Side-chain swaps in a nanobody against a DUF6385 domain

The nanobody covered a surface of the DUF6385 domain-containing protein from Fonticella tunisiensis made of loops and neighbouring strands, where leucines and prolines lay among charged and polar residues. Both the complex structures and their effects on binding were computed, not measured.

Target sequence: MMAFVTFKEKTFNIDTTDDSYTTPAINTSKMKDGTFFVTNLSLLTDLNVKIQASADGITWVDDYSDLAPKAVAGPPVVYNPIAIAPLYFAKYYRLSLESDPPTEVKAAVKFVYQVF

Starting nanobody: QVQLVESGGGSVQAGGSLRLSCAASGYTPGILATAWFRQAPGKGDERVAVIATKSGKTNYADSVKGRFTISQDNAKNTVYLQMNSLKPEDTALYYCASESRIGPYETEVNWGQGTQVTVSS

Here is the predicted structure of the unmutated complex.
């Protein structure tokens, strides 16, 4: 018989005038597994997506990274979301986003994770 | 609103060169980036090149790296695509698009009508 687990979500809707954005830290001290779902809302530019991990919420190191491709225009617009998960266990995670080439970050991010 | 007009398309033999122009008019100060796309029959749209207006930084599709160069003349509100070493598979309708900031929470993308490039073997 499995232990009871629940799913939690954190959502970040990002439309900045900066070429980069870093989410607030997510406290994952009781997390078992979690996945970031990233949707790049730009039709012209890609996003470099990087998970950052921390033991203390102050000092951050790079974890897994990937590219979130631009959307495809048309009726309707087709989005190309990616899913990435941390490679390493940590108490805190955050997501760093950079537009490529650097313009402005437009993205929807959802972090879905299991807790005990 | 931004309007985009492409020019410079035509027919050329394989190995030749063409330079396309994308001239922007209307509200141009908000333009963040300009990209060139191409549409070949039976294929989806491909972004061949993109330039960020402020920084001048660029990216290219792998299929055109080393052969195509995107550039801009911001005084003329014009973006160029220099296409060298053209191949028959480069035959497509080429069109430009720009992304503009039009308000604190609002961007828009504007599309040109396109210019035909035909590369014969």
């Amino acid at each position: 018989m499995m232990a009871f687990v629940t799913f939690k979500e954190k959502t970040f809707n990002i439309d900045t005038t900066d070429d980069s954005y870093t989410t607030p830290a997510i406290n994952t001290s009781k997390m078992k597994d979690g996945t970031f779902f990233v949707t790049n809302l730009s039709l012209l530019t890609d996003l470099n997506v990087k998970i950052q991990a921390s033991a203390d919420g102050i000092t951050w190191v790079d974890d897994y990274s990937d590219l979130a491709p631009k959307a495809v225009a048309g009726p309707p617009v087709v989005y190309n979301p990616i899913a990435i998960a941390p490679l390493y266990f940590a108490k805190y995670y955050r997501l760093s986003l950079e537009s490529d080439p650097p313009t402005e970050v437009k993205a929807a991010v959802k972090f879905v994770y299991q807790v005990f | 609103q931004v309007q985009l007009v492409e020019s410079g398309g035509g027919s050329v033999q394989a190995g030749g060169s063409l330079r396309l122009s994308c001239a922007a008019s209307g509200y141009t100060p908000g333009i963040l980036a300009t990209a060139w796309f191409r549409q070949a029959p039976g294929k989806g749209d491909e972004r061949v090149a993109v330039i960020a207006t402020k920084s001048g930084k660029t990216n290219y599709a792998d299929s055109v790296k080393g052969r195509f160069t995107i550039s801009q003349d911001n005084a003329k509100n014009t973006v160029y695509l220099q296409m060298n070493s053209l191949k028959p598979e480069d035959t497509a309708l080429y069109y430009c698009a720009s992304e503009s900031r039009i308000g604190p929470y609002e961007t828009e993308v504007n599309w040109g009508q396109g210019t035909q490039v035909t590369v014969s073997s």

Numbering runs sequentially along each chain and follows no antibody scheme. The binder met the target with all three CDR loops and with its framework, where Arg47 paired with target Asp46. Every swap was made in the binder, on the best design so far, called the reference. The starting nanobody was the first reference.

The first design put serine in place of Arg101 and asparagine in place of Thr107, both in CDR3. Arg101 had formed salt bridges with target Asp15 and Glu104 and a hydrogen bond to the Thr16 backbone, while Thr107 had hydrogen-bonded to target Lys106. The predicted interface was far worse than that of the reference, with no reliable binding position. Serine lacks arginine's charge and reach, a plausible cause, though the swaps were not separated.

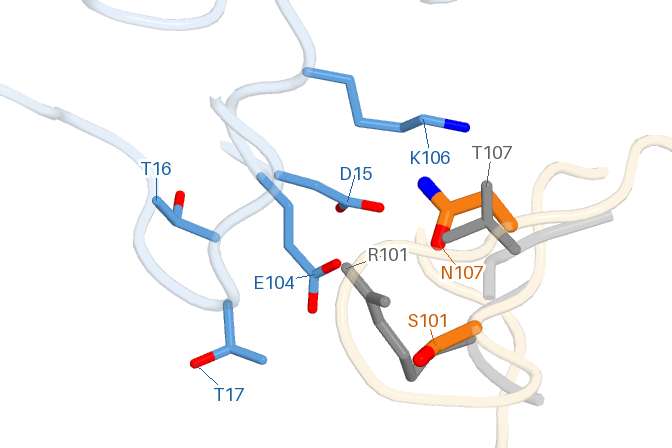
Ser101 and Asn107 overlaid on the reference pose near target Asp15, Glu104 and Lys106, with old side chains gray, new ones orange and target residues blue. These views use one predicted model apiece and draw its polar contacts as dashes; the text counts only contacts that most of the models share.

In CDR2, isoleucine went in place of Ala52, which had rested against target Pro101, and tyrosine in place of Ser55, which had grazed Pro102. The predicted outcome was a large loss of binding, and the binder could not be placed with confidence. Both swaps added bulk, and either may have crowded the target's proline pair.

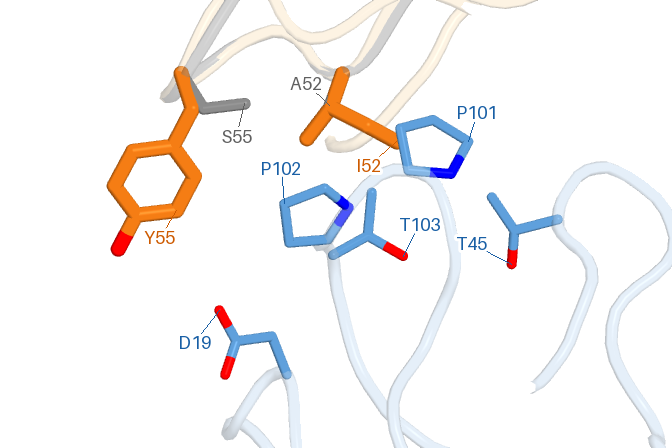
Ile52 and Tyr55 overlaid on the reference pose near target Pro101 and Pro102.

The next design had valine in place of Leu32, a CDR1 residue lying against target Glu104. Predicted affinity rose, and this design became the reference. Valine kept the same contact, so the contacts did not explain the gain. A shorter, branched side chain may simply have fitted better.

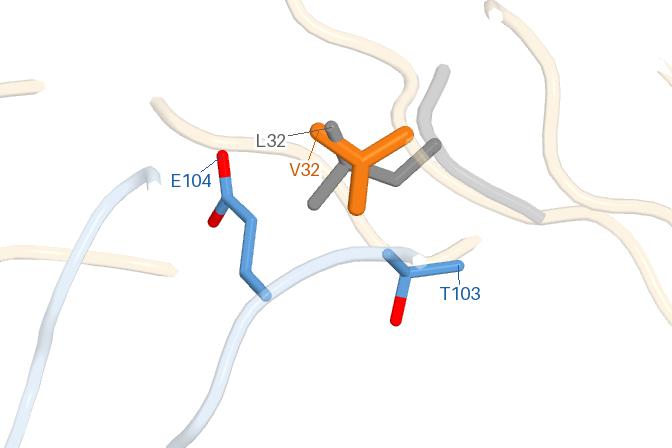
Valine in place of Leu32, with target Thr103 and Glu104.

Glycine was tried in place of Val50, which had packed against target Pro101 from CDR2. The modelled interface was much poorer than the reference's, and its arrangement was uncertain. Removing the side chain probably left a gap beside the proline ring and loosened the binder's backbone.

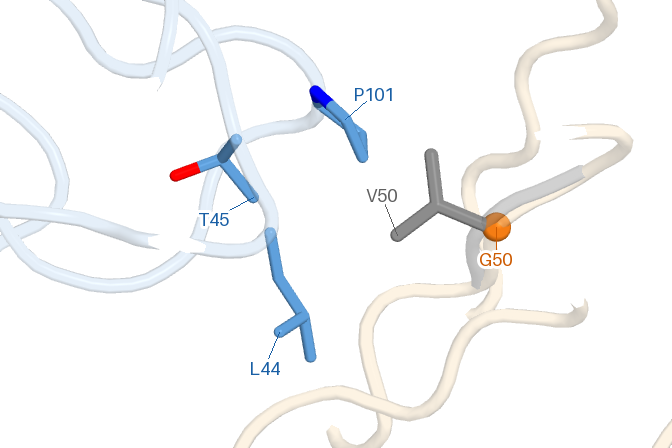
Gly50 overlaid on the reference pose near target Leu44, Thr45 and Pro101.

Glutamate in place of Val32 was combined with isoleucine in place of Val109 in CDR3. The valines had touched target Glu104 and the Leu43–Leu44 pair, respectively. The result was a steep drop in predicted binding, with no dependable pose. Glutamate would be expected to repel Glu104, but the larger isoleucine could also have contributed.

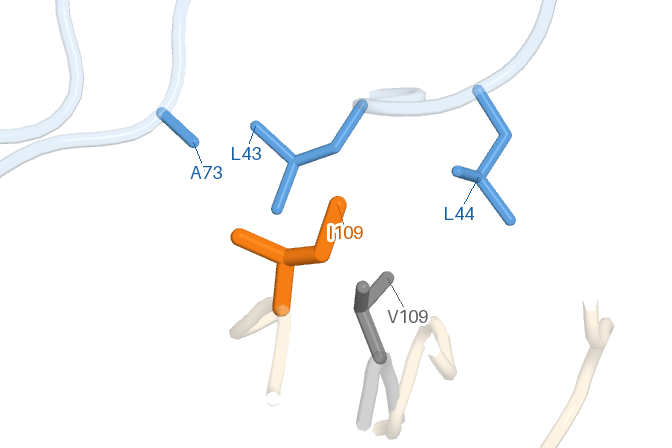
Isoleucine in place of Val109, with target Leu43, Leu44 and Ala73.

Another design carried arginine in place of Val50, the partner of target Pro101. Computed affinity fell sharply, and no convincing complex formed. A long, charged side chain was probably ill suited to a close nonpolar contact, even with target Asp100 nearby.

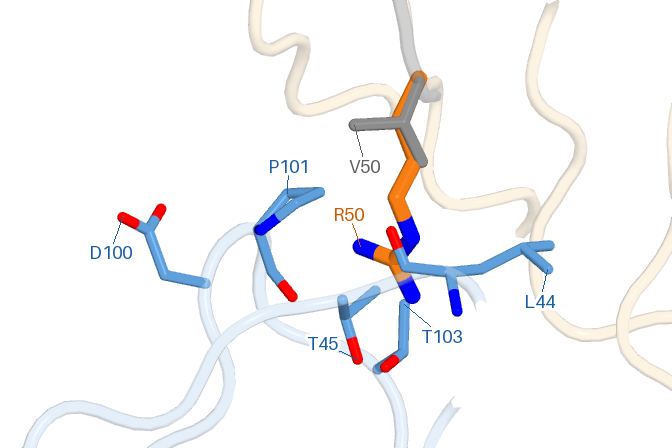
Arg50 overlaid on the reference pose near target Asp100 and Pro101.

Histidine in place of Val50, beside target Pro101, came with leucine in place of Val32, beside target Glu104. The predicted interface ranked far below the reference, and the binder's position was unresolved. Because the starting design had accommodated Leu32, the bulkier, more polar histidine was the likelier main cause.

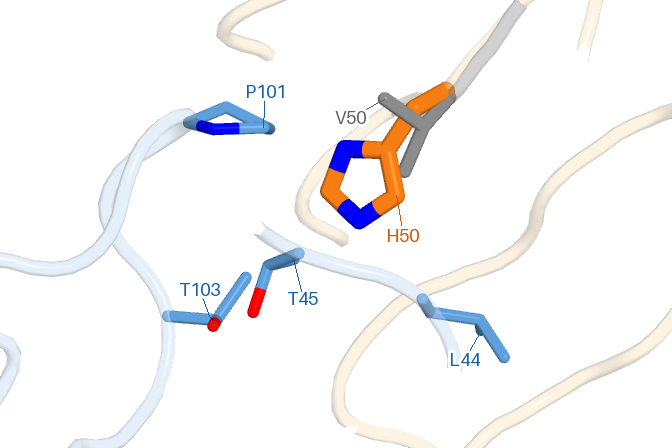
His50 overlaid on the reference pose near target Leu44, Thr45 and Pro101.

Asparagine was then put in place of Glu99, a CDR3 residue hydrogen-bonded to target Ser42. The outcome was a heavy loss of modelled binding, leaving no trustworthy contacts to examine. Asparagine can also form hydrogen bonds, so glutamate's extra length or negative charge probably mattered.

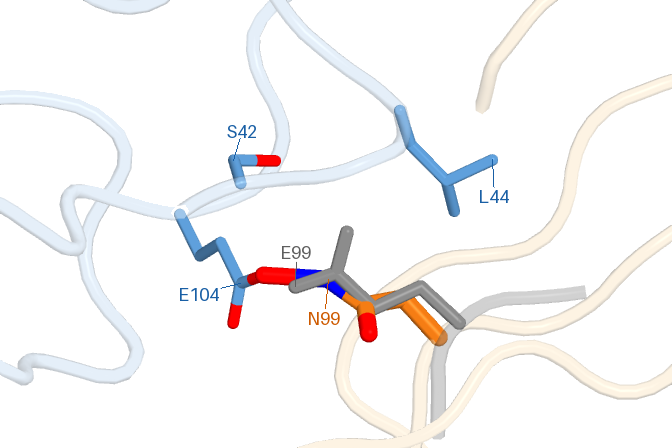
Asparagine in place of Glu99, with target Ser42, Leu44 and Glu104.

One design paired glycine in place of Ser55 with lysine in place of Tyr105 in CDR3. The old residues had only brushed target Pro102 and Asp15, respectively. Predicted affinity increased, and both swaps joined Val32 in the reference. Gly55 made no consistent target contact, Lys105 remained marginally in touch with Asp15, and binder Thr107 now packed against target Lys106. Lysine may have complemented the acidic Asp15, or glycine may have eased the CDR2 turn, but neither was tested alone.

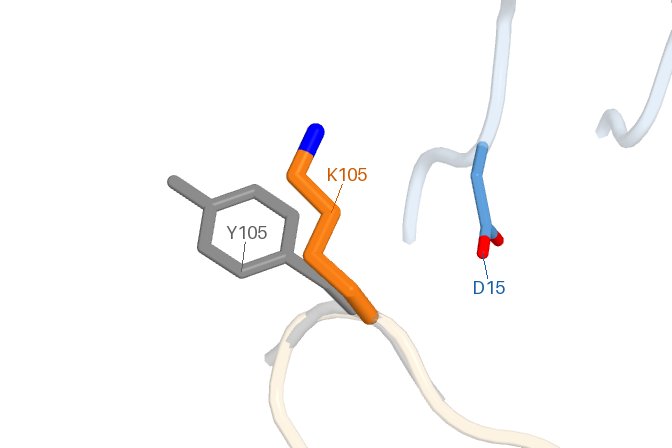
Lysine in place of Tyr105, with target Asp15.

Alanine in place of Val50 shortened the side chain facing target Pro101. The computed interface was far worse than that of the reference, without a credible pose. Alanine is nonpolar too, which suggested that the site also required valine's volume.

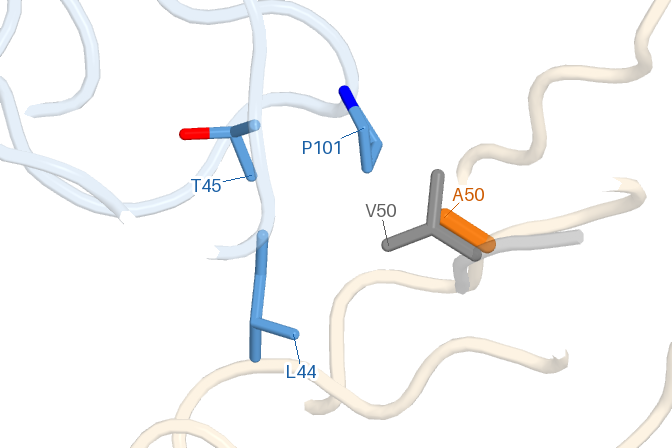
Alanine in place of Val50, with target Leu44, Thr45 and Pro101.

Serine in place of Ile51, a CDR2 residue at the fringe of target Pro101, accompanied lysine in place of Arg101, which had bound target Asp15, Thr16 and Glu104. A large loss of binding was predicted, and the docking was uncertain. Lysine keeps the charge but lacks the broad guanidinium group that can engage several partners at once. Losing Ile51 may also have unsettled CDR2.

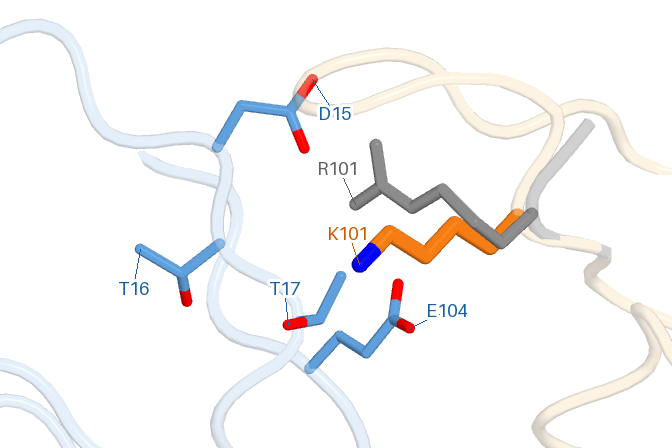
Lys101 overlaid on the reference pose near target Asp15, Thr16 and Glu104.

Tyrosine in place of Arg101 was tested with threonine in place of Lys54 in CDR2. The arginine had bridged target Asp15 and Glu104, whereas the lysine had scarcely reached Pro102. Modelled affinity dropped steeply, and no clear binding mode emerged. Neutral tyrosine could not replace the salt bridges, the likelier explanation, although Thr54 was not ruled out.

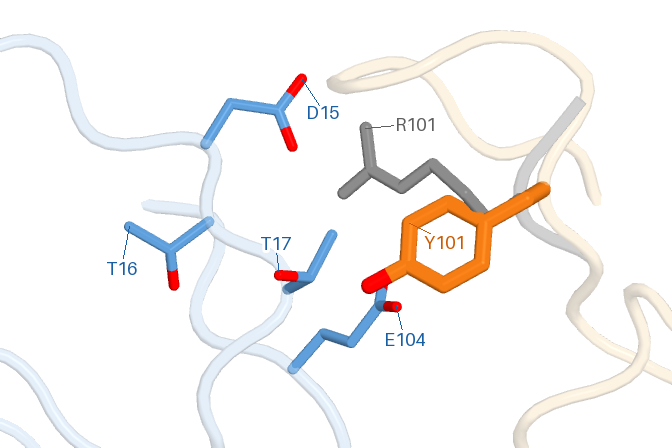
Tyr101 overlaid on the reference pose near target Asp15, Thr16 and Glu104.

Glycine was put in place of both Val50, against target Pro101, and Ser98, a CDR3 residue lightly touching target Leu44. The predicted interface was much worse than the reference's, with the binder's placement in doubt. Gly50 alone had done similar damage, so little could be learned about position 98.

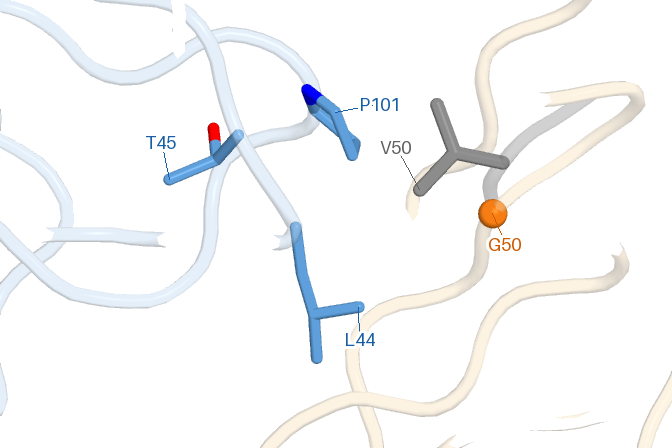
Glycine in place of Val50, with target Leu44, Thr45 and Pro101.

In CDR1, serine went in place of Thr34, which had made slight contact with target Leu44. The outcome was no real change in predicted binding, and the reference was retained. Serine kept that slight contact, suggesting that threonine's methyl group added little.

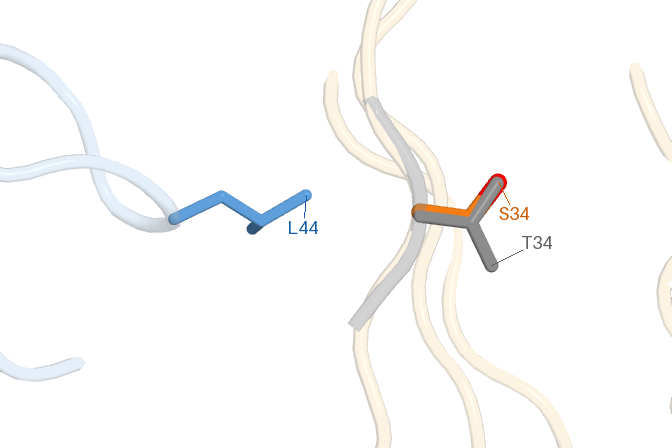
Serine in place of Thr34, with target Leu44.

Alanine was tried in place of Thr107, which had both hydrogen-bonded to and packed against target Lys106. Computed affinity fell. Alanine hardly reached Lys106, binder Arg101 now lay close to that like-charged residue, and binder Phe37 gained contact with target Leu44. The lost hydrogen bond and packing, perhaps with some repulsion, probably outweighed the new contact.

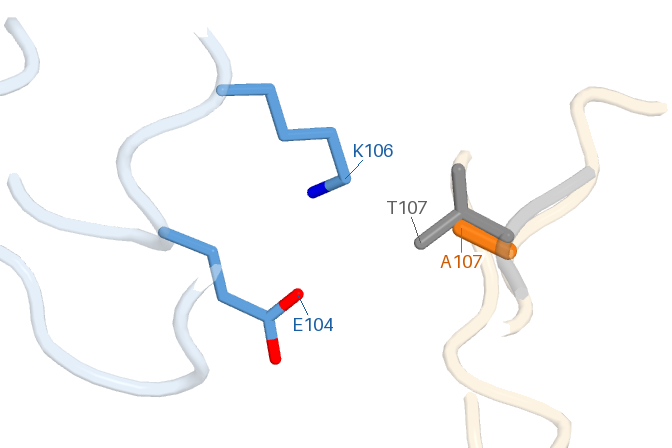
Alanine in place of Thr107, with target Glu104 and Lys106.

Aspartate in place of Thr34 altered the residue at the edge of target Leu44. The modelled interface was worse than that of the reference. Asp34 held no lasting target contact, and binder Glu99 lost its hydrogen bond to target Ser42. Binder Phe37 and Glu99 now leaned on Leu44, while Val109 no longer did. A negative charge beside this leucine apparently disturbed the neighbouring contacts in a way that neutral serine had not.

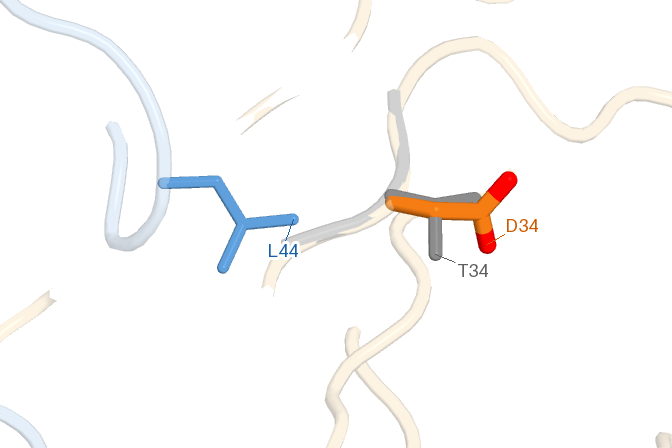
Aspartate in place of Thr34, with target Leu44.

Valine in place of Ala33 in CDR1 was combined with alanine in place of Glu99. Ala33 had skimmed target Leu44, Thr45 and Thr103. Glu99 had hydrogen-bonded to target Ser42 and, in this reference, formed a salt bridge with Lys106. The predicted result was a severe loss of binding, with no reliable complex. Alanine could make neither polar interaction, and crowding by valine may have added to the effect.

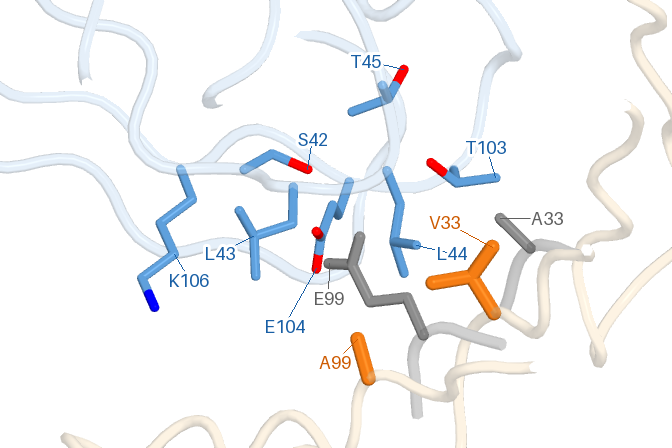
Val33 and Ala99, with target Ser42, Leu44, Thr45, Thr103 and Lys106.

Lysine was put in place of Val50, opposite target Pro101. Predicted affinity fell a long way, and the pose could not be trusted. Since smaller, larger and charged replacements had all fared badly, the site appeared to need a nonpolar side chain of about valine's size.

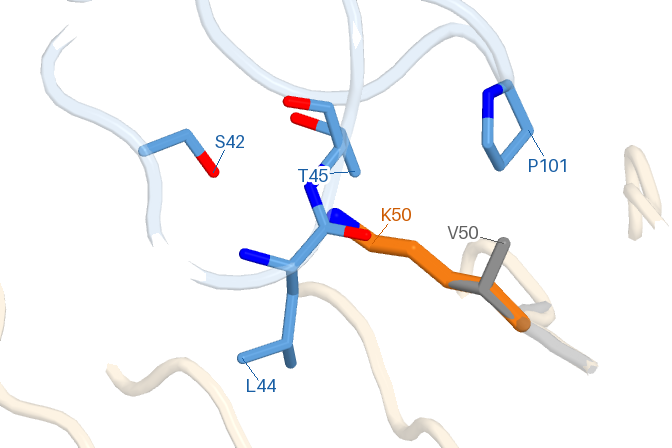
Lys50 overlaid on the reference pose near target Leu44, Thr45 and Pro101.

Tyrosine went in place of Lys57, a CDR2 residue resting on target Pro102. The computed interface was about equal to that of the reference, which was kept. Tyrosine also packed against Pro102, while binder Thr107 lost its packing on target Lys106. Either an aromatic ring or lysine's hydrocarbon stem seemed able to cover this proline.

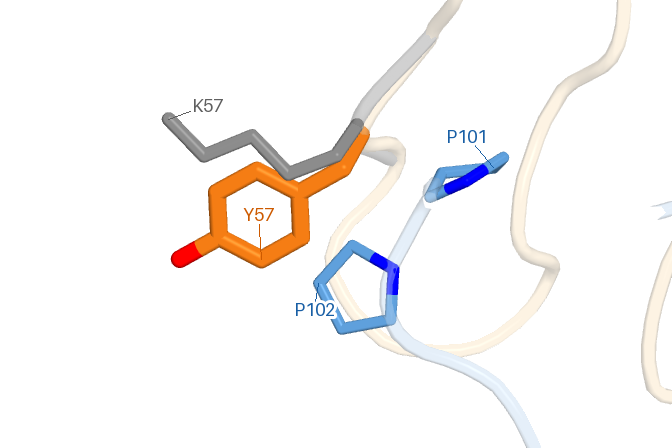
Tyrosine in place of Lys57, with target Pro101 and Pro102.

The best design overall carried valine in place of Leu32, glycine in place of Ser55 and lysine in place of Tyr105. Its interface was predicted with confidence and ranked far above that of the starting nanobody.

Final nanobody: QVQLVESGGGSVQAGGSLRLSCAASGYTPGIVATAWFRQAPGKGDERVAVIATKGGKTNYADSVKGRFTISQDNAKNTVYLQMNSLKPEDTALYYCASESRIGPKETEVNWGQGTQVTVSS

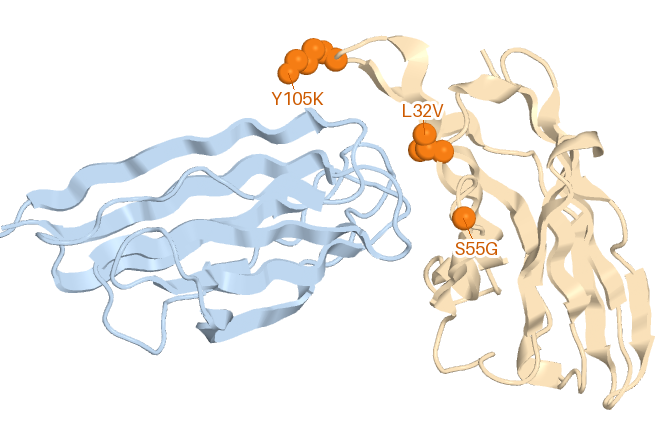
The final complex, with the target pale blue, the binder pale orange and side chains that differ from the start as orange spheres.

Against this target, the predictions favored a binder with valine at 50 against target Pro101, glutamate at 99 reaching Ser42 and Lys106, and threonine at 107 holding Lys106. They also favored arginine at 101 spanning Asp15 and Glu104, although it was only ever replaced alongside another residue. Valine was preferred to leucine at 32, beside target Glu104, and Gly55 and Lys105 helped as a pair. Position 34 accepted threonine or serine, and position 57 lysine or tyrosine.

The binder's Arg47 on target Asp46, Asn59 on Asp100, Phe37 on Lys70 and Trp111 on Ala73 persisted but were never varied, and Ala52 and Val109 were changed only in pairs. The predictions argued against shrinking, enlarging or charging residue 50, shortening the polar side chains at 99 and 107, or placing an acid at 34. With less certainty, they also disfavored an acid at 32 and added bulk at 52 and 55 beside the target's prolines.